Student: The binder, a nanobody, covers a surface of strands and loops that includes both ends of its target, a beta-ketoacyl synthase-like N-terminal domain-containing protein from Burkholderiaceae.

Target: MTPLFVDAVEMLGPGVRDWAQGAALLREPCDGALGDLPSGEPSMLAPNERRRTTTAIRLALRVTEQLAARAPLDVSLIASVFTSSAGDLHVTDRVCMALGQPGAPVSPIHFHNIVHNATAGYWSIGAHAQAGSVSLSAGEASFAAGLLEALSIVVSEQAPVLLVSYEQPAPAIIDRHLPICAPFATAMLVSGRALGARGWALNVERIPGCPASRMTHPAWEDLRAGNAAARALPLLECMATDRRERIFLDAGGAASVAVDIAPIGRA

Starting binder: QVQLVESGGGLVQPGGSLRLSCAASRSLSDFVRMGWYRQAPGKERESVASHLYGGSTNYADSVKGRFTISRDNAKNTVYLQMNSLKPEDTAVYYCTTLDIRPLRDSWGQGTQVTVSS

Computed backbone of the complex, before any changes:
């Protein structure tokens, strides 16, 4: 059994601009509601390229850029996994409105692949990244699926992997039929051997289904439940608190992903 | 469960050397981290040196260049070579391991190192 290591982590979310702030709030939750996503734009894209991106793409690139600035290696040189529940719903909405003429069929799988691959493409352009990228979606289980894919790549290629999970709320017309959720993204540098004195060891395994781990603070739990990328929050809380724990993630169907986590050093 | 047995502690003069040993009851390849913590009187336990899965080693700033962690896989033994010892190194030294599945710490009973003239 090969362990995984998380050697760097970043997050963006409601009231959270970076990992340092997010970790502090996970250790010492405030009594009030979570704030808004702090403003910002990824700096890696030229203005004409940035104008062609969507809010979801920019969210993923922001968290990736922040991770890259703190990582102990050049993340543009390693394989990447980008995961989101359904890709960019703003692009989906625009395409559906543009194709609102009768008889314009679009396969759900084909359409999904088009919008989902755009984020990896802009990463390649903005960072001049030439290493392979994987884009995947598994609905509510997209973070767990991304973690398993990262494990598979680490084992097969014996090399570190950039894992990025992101979720932008649906456009207003779609959102009226879904729970209100805030944007959330997290990025992790994942390896098969620890890259430094800091970080966390993970044992990741697929198991028969069991209840997913929840957050104890209600506002964090609402975010976890309402955002597929935020399903990472129980794991992120363990990282923020340096707690040794076994957590459970929904993996779709009758399966779960169990993650044992422990810190490997001192901050 | 793993048993960890430390040896090699004792009294030494400032500037001297000691080599601590920790014999594990299982293969060292079973551990994500193996290493040494110490606890001085009236202080919290602190990490001294660690050997991580994949070969990386880490040291506390206060011991870098003076202490070396190593291992002998055939003997299931981890060593801490301590050179240029200072009175501030006086502590109980604990061997620790972090298991891979489940991720779980194990600790030895500790060995006393005293640096005094």
């Amino acid at each position: 059994m090969t362990p995984l290591f998380v050697d760097a982590v970043e997050m963006l979310g409601p009231g959270v601009r970076d990992w340092a702030q997010g970790a502090a709030l996970l250790r010492e939750p405030c009594d009030g509601a979570l704030g808004d996503l702090p403003s910002g734009e990824p700096s890696m894209l030229a203005p004409n390229e940035r104008r062609r991106t969507t809010t979801a793409i920019r969210l993923a690139l922001r968290v990736t850029e922040q991770l890259a600035a703190r990582a102990p290696l050049d993340v543009s040189l390693i394989a990447s996994v980008f995961t989101s529940s359904a890709g960019d719903l703003h692009v989906t909405d625009r395409v559906c409105m543009a194709l609102g003429q009768p008889g314009a069929p679009v396969s759900p799988i084909h359409f999904h692949n088009i919008v989902h691959n755009a984020t990896a493409g802009y990463w390649s352009i903005g960072a001049h990244a030439q290493a392979g990228s994987v884009s995947l979606s598994a609905g509510e289980a997209s973070f767990a699926a991304g973690l398993l894919e990262a494990l598979s790549i680490v084992v097969s290629e014996q090399a570190p992997v950039l894992l990025v999970s992101y979720e932008q709320p649906a456009p207003a017309i779609i959102d009226r039929h879904l729970p209100i959720c805030a944007p959330f993204a997290t990025a992790m540098l994942v390896s098969g051997r620890a890259l430094g004195a800091r970080g966390w060891a993970l044992n990741v395994e697929r198991i028969p289904g069991c209840p997913a781990s929840r957050m104890t603070h209600p506002a964090w739990e609402d975010l976890r439940a309402g955002n597929a990328a935020a399903r990472a929050l129980p794991l992120l809380e363990c990282m923020a608190t340096d707690r040794r724990e076994r957590i459970f993630l929904d993996a779709g169907g009758a399966a779960s992903v169990a993650v044992d986590i422990a810190p490997i050093g001192r901050a | 469960q793993v048993q960890l047995v430390e040896s090699g502690g004792g009294l030494v003069q400032p500037g001297g050397s000691l080599r601590l040993s920790c014999a594990a009851s299982r293969s060292l390849s079973d551990f994500v981290r193996m290493g040494w913590y110490r606890q001085a009187p009236g202080k919290e336990r602190e990490s001294v040196a660690s050997h991580l899965y994949g070969g990386s080693t880490n040291y506390a700033d206060s011991v870098k260049g003076r202490f070396t962690i190593s291992r002998d896989n055939a003997k299931n033994t981890v060593y801490l070579q301590m050179n240029s010892l200072k009175p501030e190194d006086t502590a109980v030294y604990y061997c620790t391991t972090l298991d891979i599945r489940p991720l779980r710490d194990s600790w030895g009973q500790g060995t006393q190192v005293t640096v005094s003239s």

Tutor: All structures and outcomes here are model predictions, untested by experiment. Residues are numbered sequentially along each chain, and each design is compared with its parent, the best so far.

Student: What does Y53→V in the binder's CDR2 do to affinity?

Tutor: Predicted affinity decreases. Y53 rests against the target's P3 and F5, and with valine no reliable pose emerges. Those rings probably suit a broad aromatic partner.

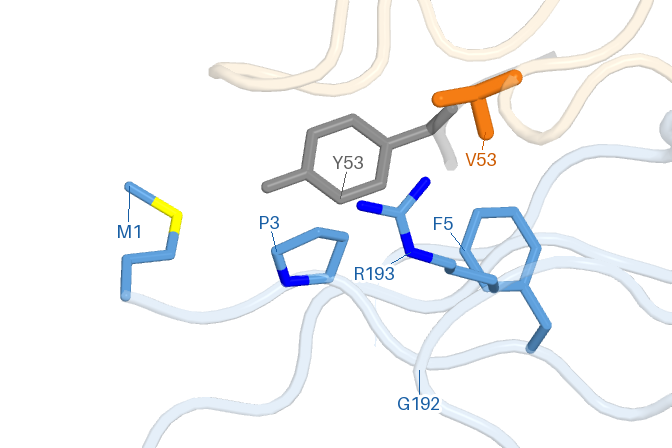
Y53→V near target P3, F5 and R193, with the old side chain gray, the new one orange and target residues blue. The close-ups each come from a single predicted structure, whose polar contacts are dashed; the text counts only contacts that most of the models share.

Student: Does L103→Q in CDR3 improve on the parent?

Tutor: No, predicted binding declines. L103 lies against target A201, L202, D260, I261 and A262. The variant cannot be placed confidently, perhaps because a polar amide suits this largely nonpolar patch poorly.

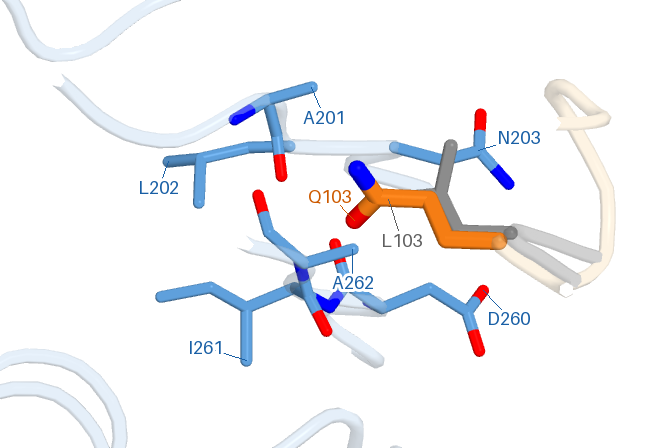
L103→Q laid onto the parent's pose, near target A201, L202 and D260 to A262.

Student: My colleague thinks V32→E in CDR1 weakens binding. Is that true?

Tutor: The prediction agrees. V32 nestles against target P3, F5 and A201, none of which could offset a buried charge. The glutamate variant's pose is uncertain.

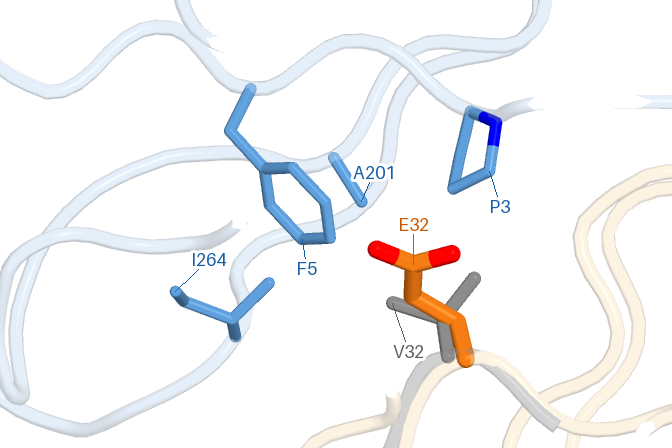
V32→E laid onto the parent's pose, near target P3, F5 and A201.

Student: How does Y53→T affect affinity?

Tutor: It is predicted to fall, again without a dependable pose. Threonine offers a hydroxyl but, like valine, lacks the ring that seems to matter against target P3 and F5.

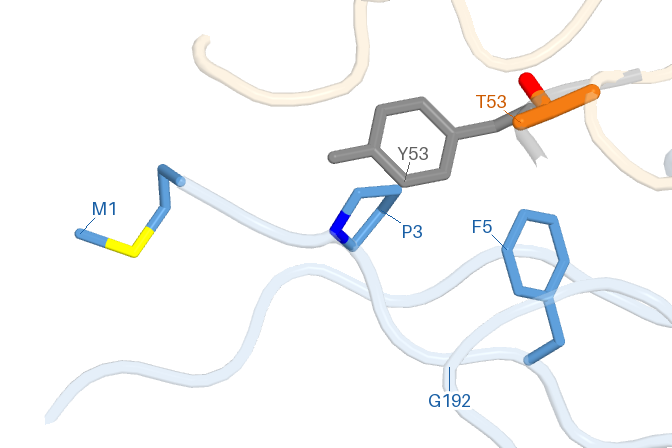
Y53→T near target M1, P3 and F5.

Student: Is S56→L/I100→S an improvement?

Tutor: No, modelled binding is weaker. In the parent, S56 in CDR2 hydrogen-bonds to the backbone of target A194, and I100 in CDR3 touches target P3. With two substitutions and no clear pose, neither can be singled out.

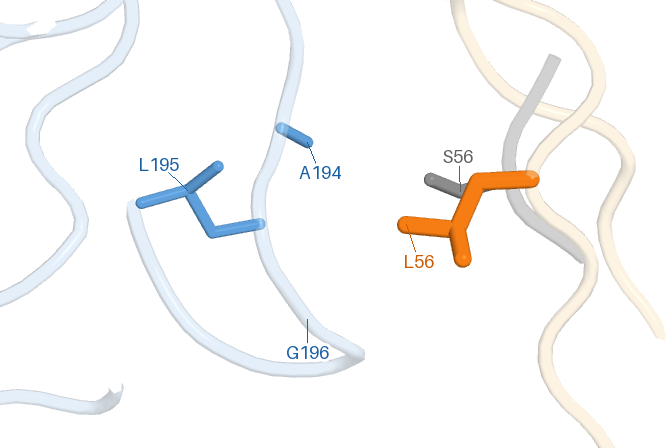
S56→L laid onto the parent's pose, near target A194, L195 and G196.

Student: Is my colleague justified in expecting poorer binding from S56→V alone?

Tutor: No, it is predicted to bind more strongly. The hydrogen bond to target A194 gives way to packing against G196, and binder R33 gains a hydrogen bond to the backbone of target P263. A compact nonpolar group may fit well against glycine's exposed backbone. This design becomes the parent.

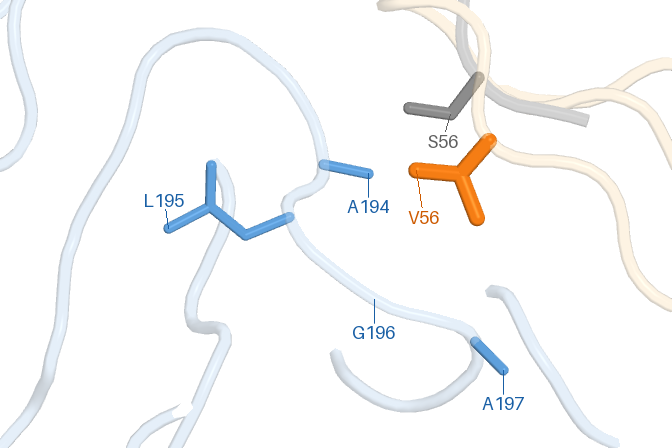
S56→V near target A194 to A197.

Student: What is the effect of N58→A/D105→E?

Tutor: Predicted affinity increases. In CDR2, A58 only grazes target A197, where N58 sat closely, and binder L52 now packs there. In CDR3, E105 keeps the packing and salt bridge that D105 makes with target R244. Its extra reach may help, but the two effects cannot be separated. Both substitutions carry forward.

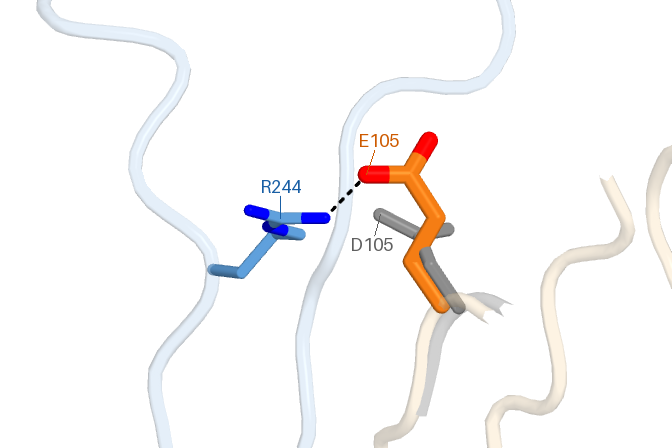
D105→E beside target R244.

Student: Does G54→N in CDR2 bind better than this new parent?

Tutor: No, predicted binding declines sharply, leaving no trustworthy pose. G54 only brushes target R193, so lost contacts explain little. The loop may need glycine's backbone freedom, or lack room for a side chain.

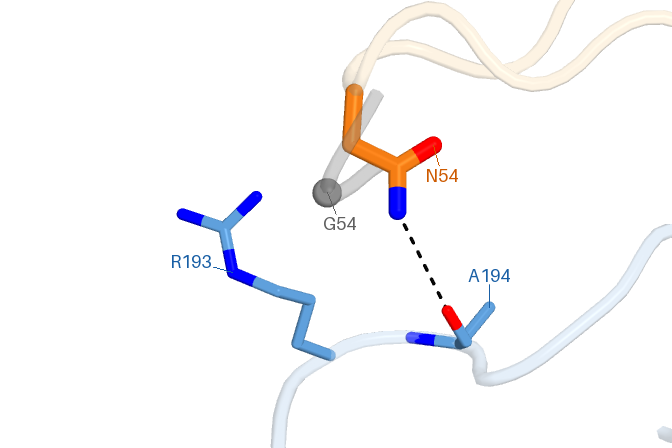
G54→N near target R193 and A194.

Student: My colleague suspects V32→A binds more poorly. Does it?

Tutor: Yes, much more poorly in the prediction. The binder adopts a different pose, and of valine's target partners, P3, F5 and A201, alanine retains only P3. Being nonpolar is apparently insufficient without the bulk to fill the space.

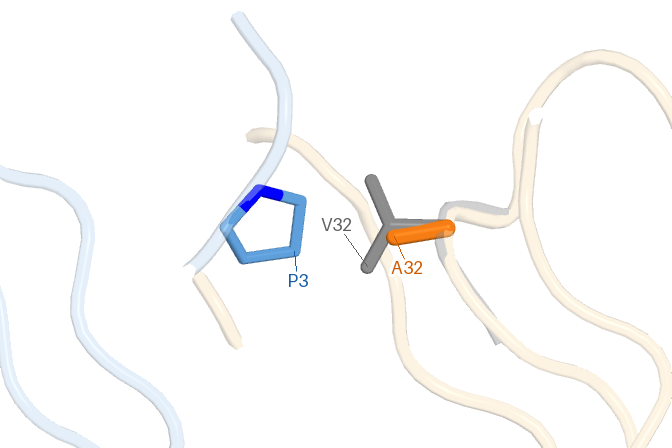
V32→A near target P3, with the parent laid onto the new pose.

Student: How does G54→E/I100→L change affinity?

Tutor: Computed affinity drops steeply, and the pose is unresolved. G54 again loses its small size beside target R193. In the current parent, I100 lies on target A201, L202, N203, D260 and I261, much of the patch L103 occupies in the starting design. Leucine branches differently and might fit less well, but either substitution could be responsible.

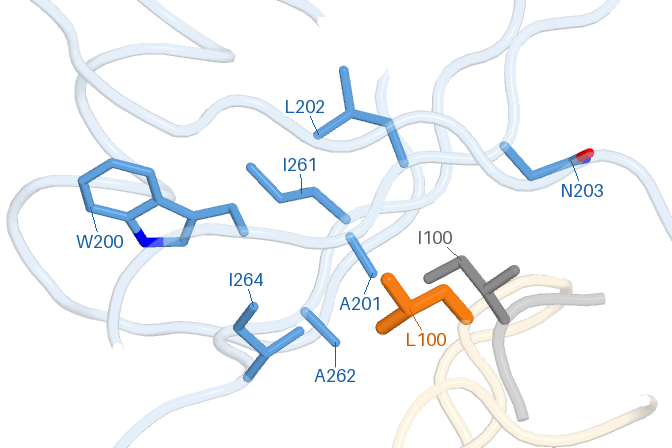
I100→L laid onto the parent's pose, near target A201, L202, N203 and I261.

Student: Does E105→A improve binding?

Tutor: No, it is predicted to be far weaker, with no convincing pose. Alanine cannot replace glutamate's salt bridge to target R244 and offers less surface to pack. Both acids make that bridge, which suggests the charge matters.

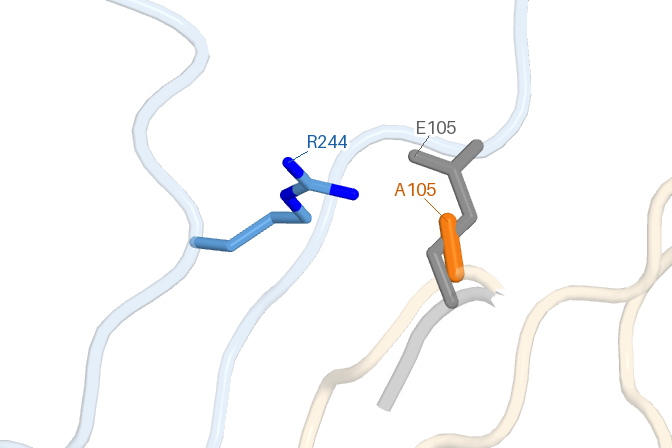
E105→A laid onto the parent's pose, beside target R244.

Student: Would my colleague be correct that V32→I/L98→W binds less well?

Tutor: Yes, the predicted loss is large. V32 fits against target P3, F5 and A201, while L98 in CDR3 meets target A262. Both replacements are bigger, so crowding is plausible, but the variant has no reliable pose and neither is tested alone.

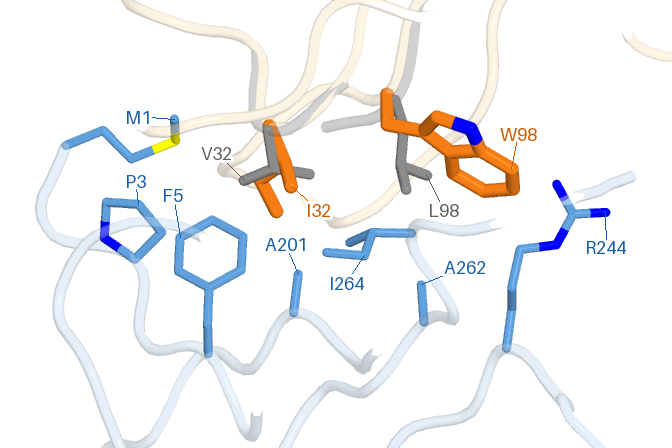
V32→I/L98→W laid onto the parent's pose, near target P3, F5, A201 and A262.

Student: What happens to affinity with Y53→V/I100→G?

Tutor: It falls greatly in the prediction, and the placement is uncertain. In this parent, Y53 contacts target P3, F5 and R193 and forms a backbone-to-backbone hydrogen bond with A194. Valine removes its ring, while glycine removes the whole side chain that I100 sets against the target's strands. Their shares of the loss are unknown.

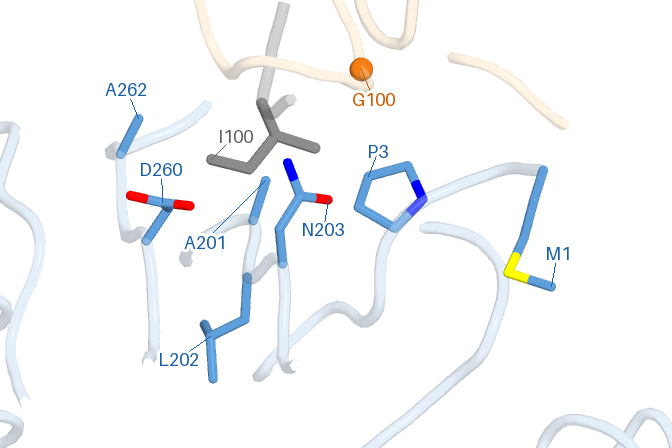
I100→G near target A201, L202, N203 and D260.

Student: Is I100→F better than the parent?

Tutor: No, predicted binding is much worse. F100 gives up isoleucine's packing on the strands and touches target P3, with a backbone hydrogen bond to N203. Binder L103 shifts from target R244 and E245 onto A201, L202 and D260, and binder V32 loses P3. The ring seems too bulky for isoleucine's place.

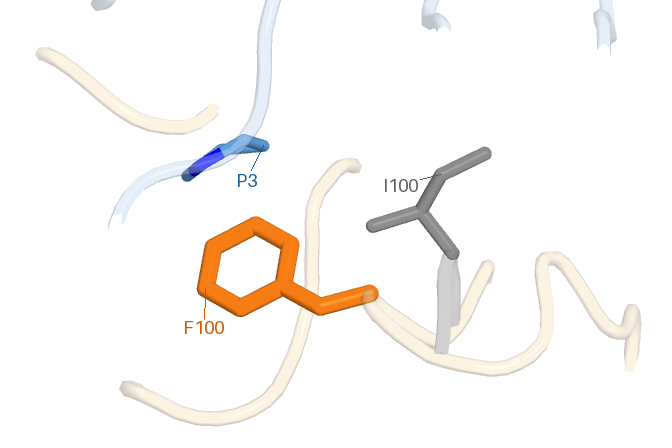
I100→F near target P3, with the parent laid onto the new pose.

Student: My colleague expects R33→E in CDR1 to weaken binding. What is your view?

Tutor: It is predicted to bind far more strongly. Here R33 only skims target P263, I264 and G265, whereas E33 packs against I264 and hydrogen-bonds to the backbone of G265. The binder's framework residue S47 gains a hydrogen bond to the backbone of target A267, and binder L52 and L103 gain contacts with target G265 and D260, respectively. A shorter side chain that accepts hydrogen bonds may let the target's tail settle closer. This becomes the parent.

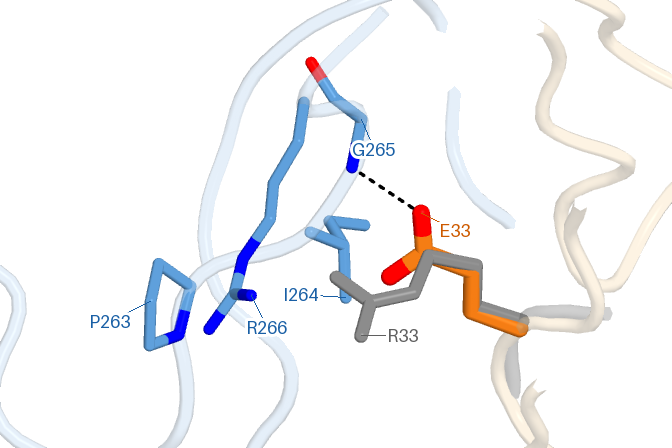
R33→E near target P263 to R266.

Student: What does I100→E do to affinity?

Tutor: Predicted affinity decreases sharply. E100 leaves the strand patch for target M1 and P3, and binder V32 loses target A201. A carboxylate is probably unwelcome among nonpolar residues and beside the acidic D260.

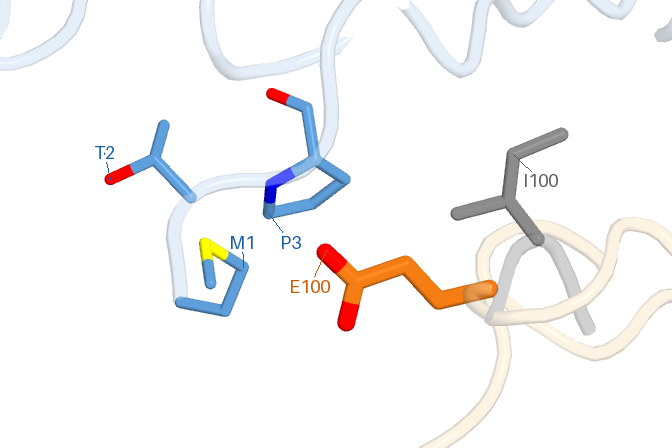
I100→E near target M1, T2 and P3, with the parent laid onto the new pose.

Student: Which design is best overall?

Tutor: The one carrying R33→E/S56→V/N58→A/D105→E. It is predicted to bind far better than the starting design, with a confidently modelled interface.

Final binder: QVQLVESGGGLVQPGGSLRLSCAASRSLSDFVEMGWYRQAPGKERESVASHLYGGVTAYADSVKGRFTISRDNAKNTVYLQMNSLKPEDTAVYYCTTLDIRPLRESWGQGTQVTVSS

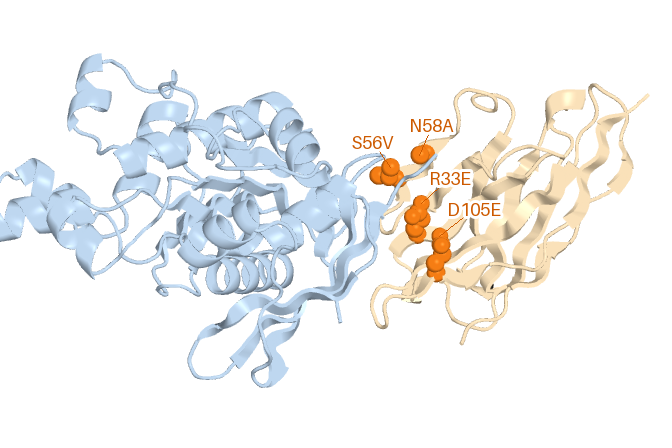
The final complex, with the target pale blue, the binder pale orange and side chains that differ from the start as orange spheres.

Student: What does this target want from a binder?

Tutor: The predictions favor closely fitted nonpolar side chains: valine at binder position 32 and tyrosine at 53 against target P3 and F5, and isoleucine at 100 on the strands around target L202 and I261. Leucines at binder positions 52, 98 and 103 add packing. Along the target's loops, they favor glycine at binder position 54 and valine at 56. Two binder acids serve different purposes: E33 meets the backbone of target G265, and E105 pairs with target R244.

They disfavor negative charge at binder positions 32 and 100, shrinking 32 or 53, phenylalanine at 100, glutamine at 103, asparagine at 54 and removing the acid at 105.